# A helical minibinder against Bifidobacterium GrpE

The starting design is a 64-residue, three-helix minibinder that lays its first two helices against a helical surface of the nucleotide exchange factor GrpE from Bifidobacterium.

Target sequence: MTTSMSTPTTQPAGNAGVTTDDAARILAGLNQLTDLFRRRLLDDKAKAQAIDALSAAADAQRLAPLCREFALLLDRLAAYRGDDADARDFVASIGDEILAILAHYGFEPIASPKTFDPTTQRIVGVSGKPPKDVNGAAGVPDNTVVAVRRAGYRLGGTVIRPEEVIVYRSARTPAEADGKSEDAAGSAS

Starting binder sequence: SERMIKIGKNIILEIFSMVREKAGEEFAKEFLKELRKVFRKYFEVIGDEEVEKAIEELFDKLIS

In silico complex, binder last:
Amino acid sequence: MTTSMSTPTTQPAGNAGVTTDDAARILAGLNQLTDLFRRRLLDDKAKAQAIDALSAAADAQRLAPLCREFALLLDRLAAYRGDDADARDFVASIGDEILAILAHYGFEPIASPKTFDPTTQRIVGVSGKPPKDVNGAAGVPDNTVVAVRRAGYRLGGTVIRPEEVIVYRSARTPAEADGKSEDAAGSAS
Amino acid sequence: SERMIKIGKNIILEIFSMVREKAGEEFAKEFLKELRKVFRKYFEVIGDEEVEKAIEELFDKLIS
């Protein structure tokens, strides 16, 4: 059962000036030219992609001042403390939907890492008390984030406002923690 | 430019539509007055009169 020869490849007899060796050389040359054109096409594609990425980054930087103002609006919505639980849920839902709309343009909240990350977070306070869900301070590293004071945001991968955090630090000597001498001495310079 | 105008208008219309769906047209118009303050601070930073004019016209239309 040998039925694998389903495609006849009969060459026209009229090509008197082209030998089999000549045809092979022509095909090899065409393959080389095709490879050169494919490489050039791929290089042009990469250049176009790089230009598009630079244009998107420039557009994101033009949007950054607007996104910083939206961050302040989102802060106000998050700070709502009405007595009505339905009103609180409603205000929260508006904030979430605004984030979803702005996410289309690359606006994203910072993910709130528990270990302090200076590329996305800024320390605005220090606590001597460990996180509430840990028995005592044993095993809690210094600079563990214990609270987020203000949300942070990035736009197109760039941090436009860092997350403001309070971190844990183990207890210090009481003399170094005495704010009395710091108030009197520090302001003279 | 035309791109900043298009983006700004799309953001405003999507927010207006979302708030109107959740809470009705009267509340959505009041919410747009707060949103307008966000864009007015943006205009102060950018200083682009074409963007400001186009966006303010949209706010006027939606709030009236």
């Amino acid at each position: 059962m040998t039925t694998s020869m389903s495609t006849p490849t009969t060459q026209p007899a009229g090509n008197a000036g082209v030998t089999t060796d000549d045809a092979a050389r022509i095909l090899a040359g065409l393959n080389q030219l095709t490879d050169l054109f494919r490489r050039r096409l791929l290089d042009d594609k990469a250049k176009a992609q790089a230009i598009d990425a630079l244009s998107a980054a420039a557009d994101a930087q033009r949007l950054a001042p607007l996104c910083r103002e939206f961050a302040l609006l989102l802060d106000r919505l998050a700070a709502y403390r009405g007595d009505d639980a339905d009103a609180r849920d409603f205000v929260a839902s508006i904030g979430d939907e605004i984030l979803a709309i702005l996410a289309h343009y690359g606006f994203e909240p910072i993910a709130s890492p528990k270990t302090f990350d200076p590329t996305t977070q800024r320390i605005v306070g220090v606590s001597g008390k460990p996180p509430k869900d840990v028995n005592g301070a044993a095993g809690v590293p210094d600079n563990t984030v214990v609270a987020v004071r203000r949300a942070g945001y990035r736009l197109g991968g760039t941090v436009i406002r860092p997350e403001e955090v309070i971190v844990y630090r183990s207890a210090r000597t009481p003399a170094e923690a005495d704010g009395k001498s710091e108030d009197a001495a520090g302001s003279a310079s | 430019s035309e791109r900043m105008i298009k983006i700004g208008k799309n953001i405003i219309l999507e927010i207006f539509s979302m708030v109107r769906e959740k809470a009705g047209e009267e509340f959505a118009k009041e919410f747009l007055k707060e949103l307008r303050k966000v864009f007015r601070k943006y205009f102060e930073v950018i200083g682009d009169e074409e963007v400001e004019k186009a966006i303010e016209e949209l706010f006027d239309k939606l709030i009236s």

Binder helix 1 runs from target D59, past I101 and I98, to F90. Helix 2 returns across target F70, L66 and P65. The contact is largely hydrophobic, with salt bridges from binder R3 to target D59 and from binder E34 to target R76.

All structures and binding effects here are computed, and none has been tested experimentally. Each design adds substitutions to the best binder so far, called the template, and is compared with it.

## The hydrophobic face and its rim

The first substitution, I11V, shortens an isoleucine that rests against target F70, L102 and Y105. The variant is predicted to lose much of its affinity. It has no reliable modeled pose, but the missing methyl group probably helps fill the space among those residues.

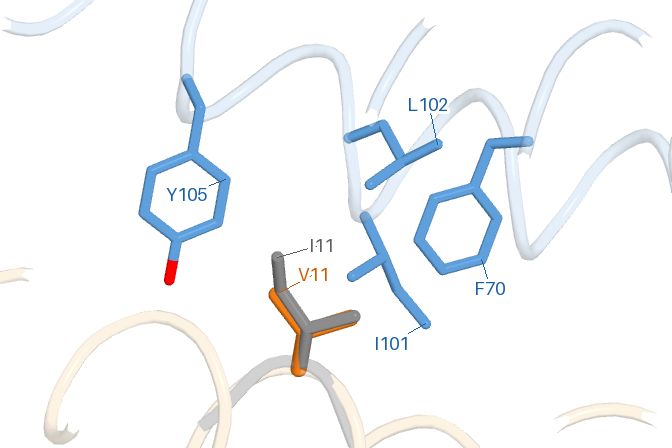
I11V overlaid on the template's pose near target F70, I101, L102 and Y105, with the old side chain gray, the new one orange and target residues blue. Each close-up shows one of several predicted models, with close polar atoms joined by dashes; a bond that most other predictions lack is treated as absent in the text.

E14A trims a glutamate lying against target I101. For this binder, the substitution is expected to hinder binding severely. No convincing complex emerges, perhaps because alanine is too short to cover target I101.

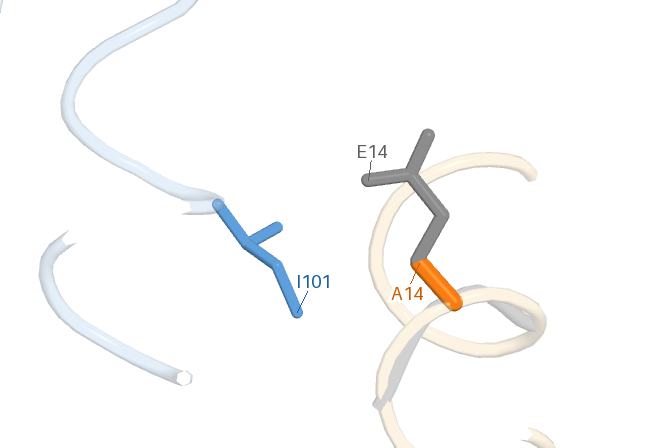
E14A overlaid on the template's pose beside target I101.

K22Y replaces a lysine that touches target F90 and S93 and hydrogen-bonds to the latter. It makes the binder bind far worse in the prediction. The placement becomes uncertain; a rigid ring may not fit where a flexible chain does.

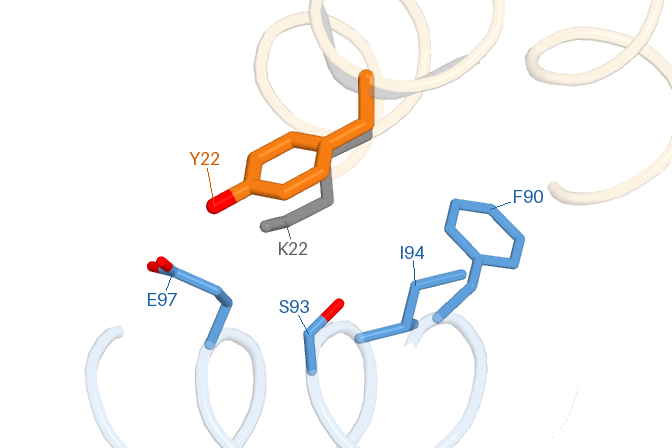
K22Y placed on the template's pose near target F90, S93, I94 and E97.

L35F enlarges a leucine in contact with target F70. The predicted outcome is a large loss of affinity. There is no dependable pose to inspect, though crowding by the ring is a plausible cause.

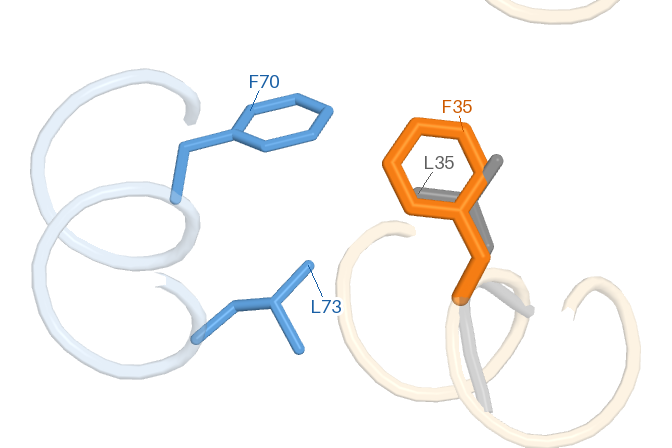
L35F placed on the template's pose beside target F70 and L73.

E14Q/K61E neutralizes the glutamate on target I101 and reverses a charge on helix 3, at a position with no lasting target contact. This variant gains predicted affinity and becomes the template. Binder Q14 still covers target I101, and binder E61 forms no steady contact. Glutamine preserves the reach that alanine lacks, suggesting that length matters more than charge here, but neither substitution can be credited alone.

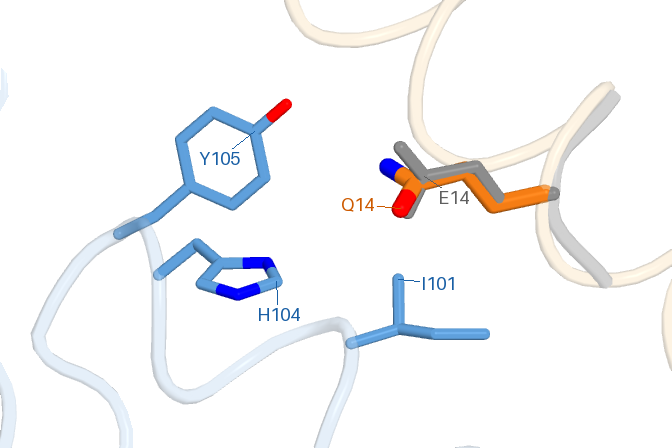
E14Q with target I101, H104 and Y105.

K22Y is now made on this template, where the lysine still meets target F90 and hydrogen-bonds to target S93. The substitution again greatly hinders modeled binding. With no trustworthy pose on either template, the ring itself seems a poor fit.

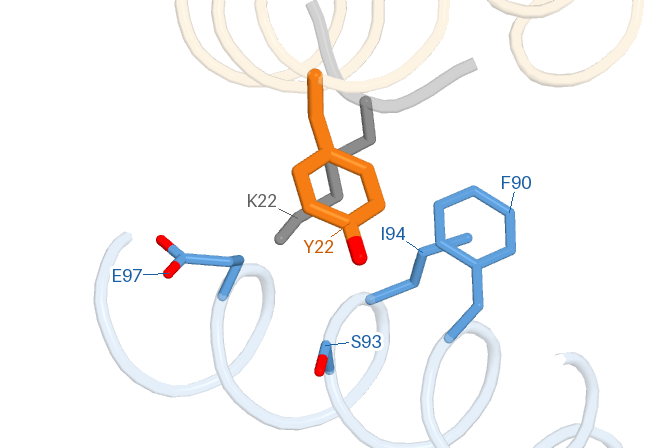
K22Y with target F90, S93, I94 and E97.

## Along target D59 to E69

R3S/K41P removes the arginine's salt bridge to target D59 and replaces a lysine lying on target E69. Together they are predicted to make the design bind far worse. Its position on the target is unresolved. The lost charge pair, proline's disruption of helix 2, or both could be responsible.

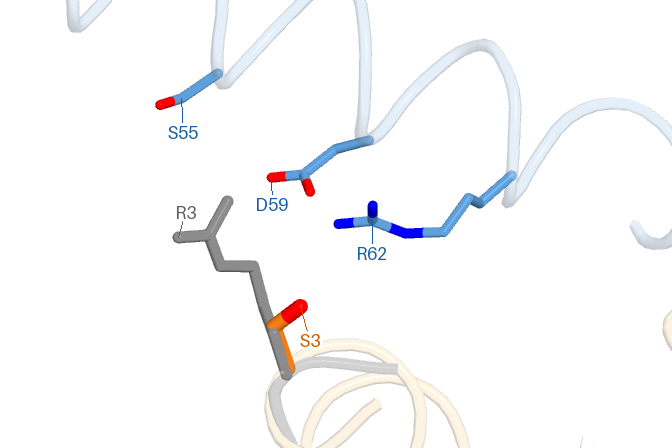
R3S superimposed on the template's pose near target S55, D59 and R62.

Y42H alters a tyrosine that covers target P65 and L66 and, in this template, hydrogen-bonds to the backbone of target R62. The prediction is a steep drop in affinity. No clear pose results; the smaller, more polar histidine probably cannot supply both the packing and the reach.

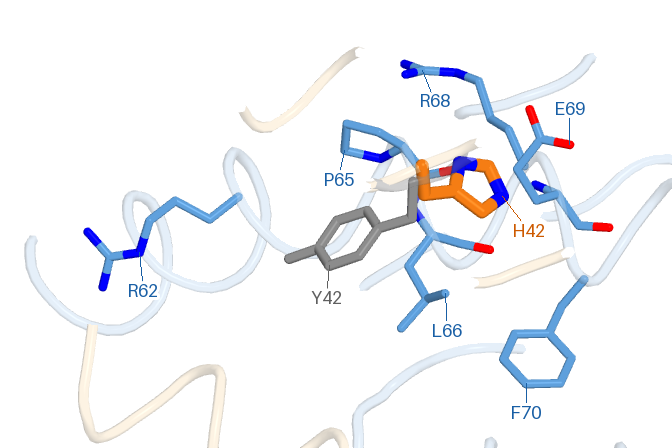
Y42H superimposed on the template's pose near target R62, P65, L66 and E69.

K41L exchanges the lysine on target E69 for leucine. The variant is computed to lose affinity heavily. It cannot be placed with confidence, and one possible reason is that a branched, greasy side chain suits this acidic edge poorly.

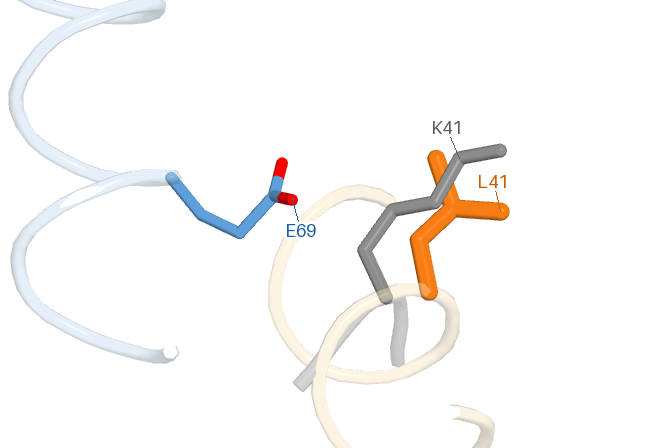
K41L overlaid on the template's pose beside target E69.

## Facing target F90 to I98

K22H/A23Y puts rings at two neighboring positions that touch target F90, the lysine also bonding to target S93. For this binder, the pair is predicted to hinder binding strongly. The complex is poorly defined. Crowding around target F90 would agree with K22Y, although the two effects cannot be separated.

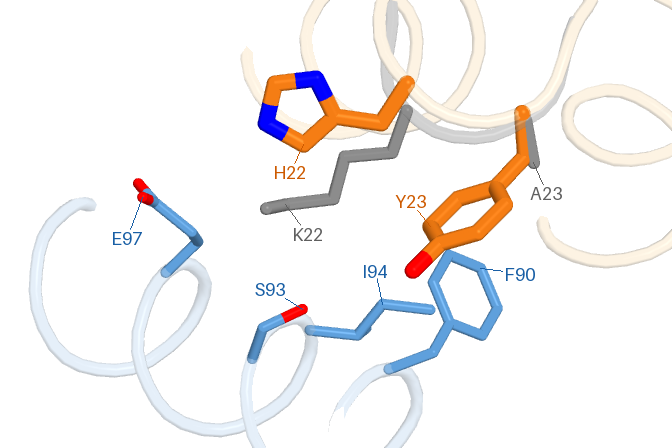
K22H/A23Y overlaid on the template's pose near target F90, S93, I94 and E97.

I15K replaces an isoleucine nestled against target F70 and I98. It is expected to make the design bind much worse. No credible pose remains, most likely because burying a charge among hydrophobic residues costs it its surrounding water.

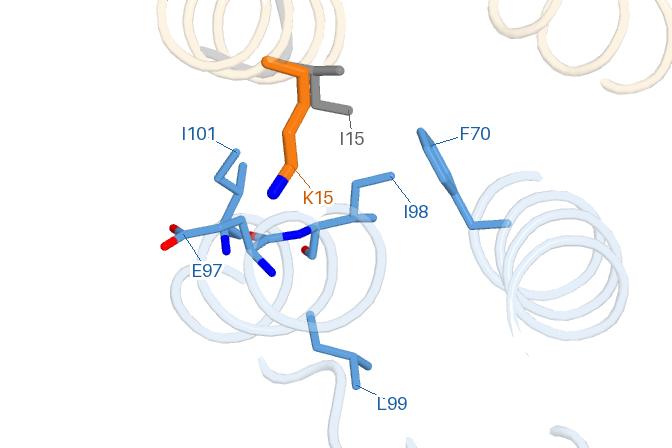
I15K placed on the template's pose near target F70, E97, I98 and I101.

## The polar edges at target R62 and S93

V51I adds a methyl group to a helix 3 valine with no persistent target contact. The predicted outcome is a gain of affinity, and this design becomes the template, retaining E14Q/K61E. Binder I51 only grazes target R62, but salt bridges appear from binder D48 to target R62 and from binder K22 to target E97. The benefit may therefore be indirect, through a small adjustment in how the helices sit.

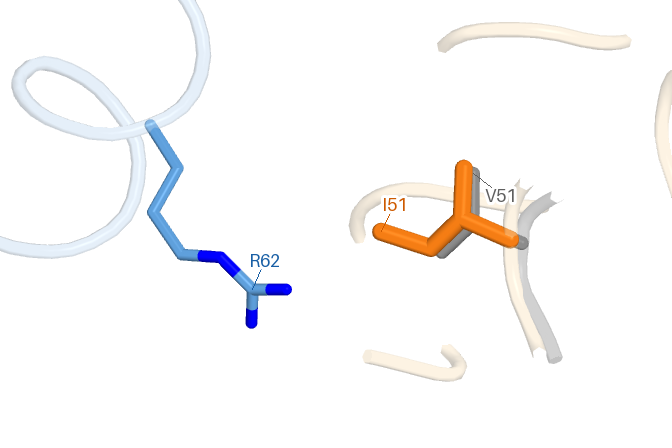
V51I with target R62.

M18Y replaces a methionine lying across target I94 and E97. The variant gains affinity in the prediction, so M18Y joins the template. Tyrosine keeps both contacts, packs against target S93 and hydrogen-bonds to it, while binder I11 picks up target I101. Binder K22 gives up its bonds to target S93 and E97. Tyrosine probably suits this boundary by offering a ring to the hydrophobic side and a hydroxyl to the polar side.

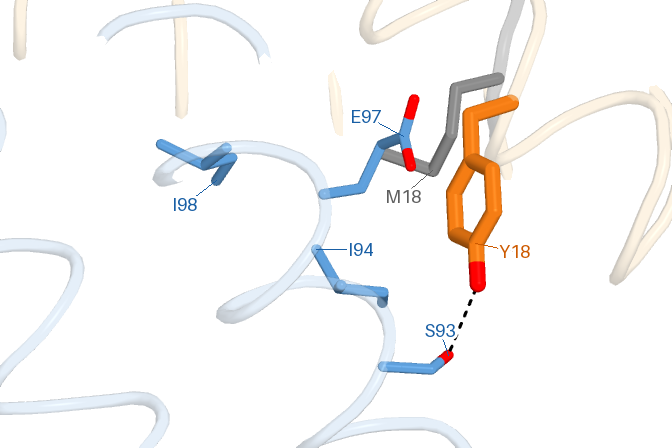
M18Y with target S93, I94, E97 and I98.

## Helix 2 and its neighbors

I11V/E34D shortens both the isoleucine on target F70, I101, L102 and Y105 and the glutamate paired with target R76. The combination hinders predicted binding severely. Binder V11 no longer reaches target Y105, binder D34 loses the salt bridge, and binder M4 leaves target D59. Reach appears to matter even when chemistry is conserved, though the earlier I11V result suggests that valine alone could explain the loss.

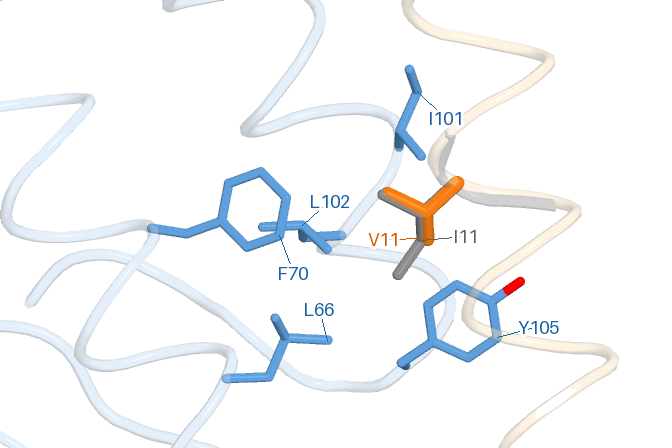
I11V with target L66, F70, I101, L102 and Y105.

A23G/K41G removes the side chains touching target F90 and E69, respectively. The design is predicted to bind about as well as the template, and is not carried forward. Both glycines merely brush their old partners; binder F27 gains target I94, while binder I11 loses target I101. The lysine thus seems dispensable, at least in this pairing, so the K41L result may reflect what leucine introduces.

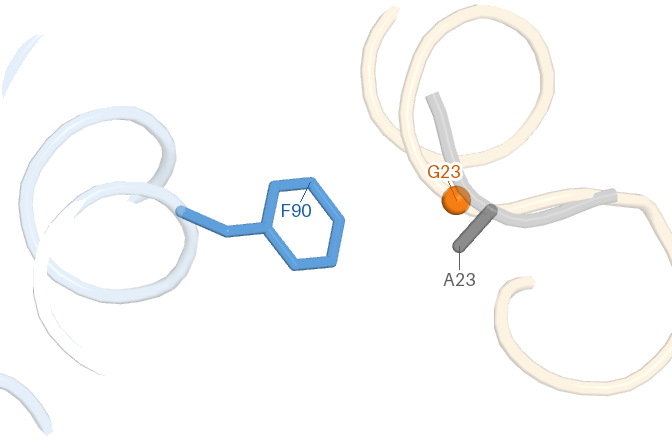
A23G with target F90.

Y42R replaces the tyrosine that rests on target P65 and L66 and bonds to the backbone of target R62. The computed outcome is a large loss of affinity. No reliable arrangement is found. Arginine and histidine can both donate hydrogen bonds, so tyrosine's particular combination of ring and hydroxyl is probably what counts.

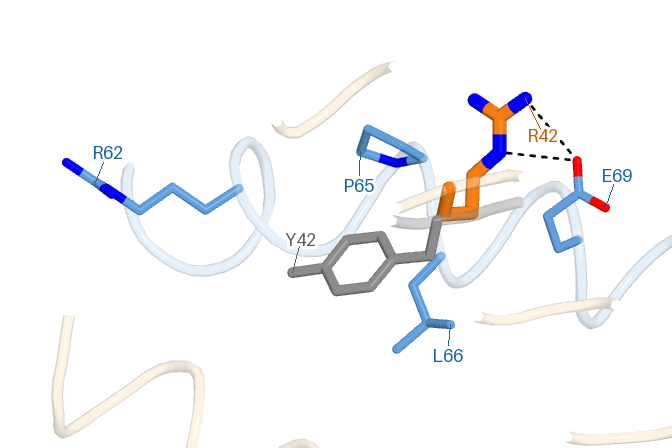
Y42R with target R62, P65, L66 and E69.

L35F returns on the current template, where the leucine still contacts target F70. The variant again loses much of its predicted affinity. This time a pose is available: the phenylalanine touches target F70 and L73, while binder I15 trades target F70 for I101. The ring seems to gain its extra contact by disturbing a neighbor's packing.

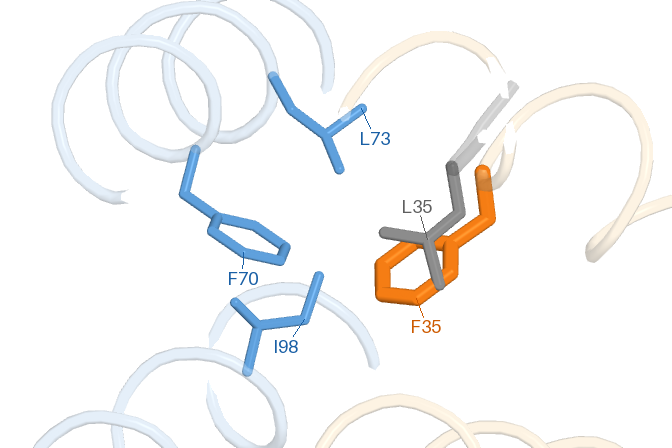
L35F with target F70, L73 and I98.

F39V shrinks a phenylalanine that spans target L66 and F70. For this binder, it is predicted to hinder binding greatly. Valine makes no sustained target contact, binder V38 loses target F70, and binder Y42 loses its hydrogen bond to target R62. The large ring likely both fills the interface and holds its neighbors in position.

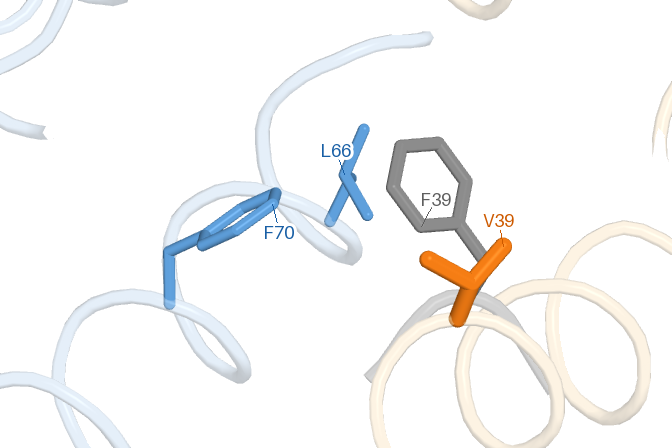
F39V with target L66 and F70.

## The whole interface

The best design carries E14Q/M18Y/V51I/K61E. It has a confidently modeled interface and is predicted to bind far better than the starting design.

Final binder sequence: SERMIKIGKNIILQIFSYVREKAGEEFAKEFLKELRKVFRKYFEVIGDEEIEKAIEELFDELIS

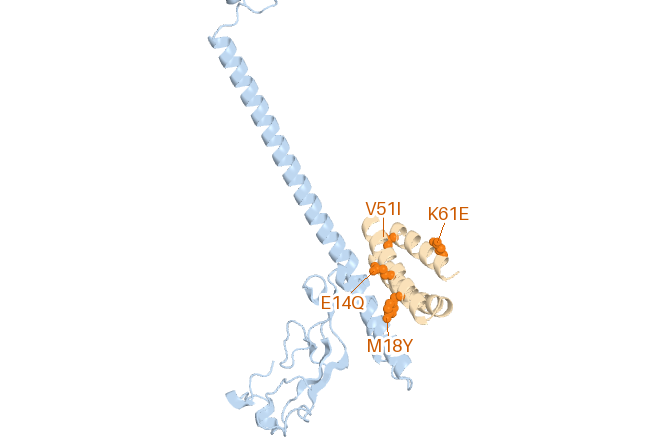
The final complex, with the target pale blue, the binder pale orange and the side chains of E14Q/M18Y/V51I/K61E as orange spheres.

The predictions favor a closely fitted hydrophobic center around target F70, supplied by binder I11, I15, L35 and F39. Size matters in both directions: valine at binder position 11 or 39 and phenylalanine at 35 are all strongly disfavored, as is lysine at 15.

Around that center, they favor tyrosines at binder positions 18 and 42, each combining packing with a hydrogen bond, to target S93 and the target R62 backbone respectively. They also favor a long polar side chain such as glutamine at binder position 14, and isoleucine at 51. The best design holds salt bridges from binder R3, E34 and D48 to target D59, R76 and R62, although their separate contributions are unknown.

Near target F90, the predictions favor a flexible lysine at binder position 22 and a small residue at 23. Binder position 41 tolerates glycine alongside A23G. The substitutions to avoid on the binder's rim are alanine at 14, rings at 22, histidine or arginine at 42, and leucine or, probably, proline at 41.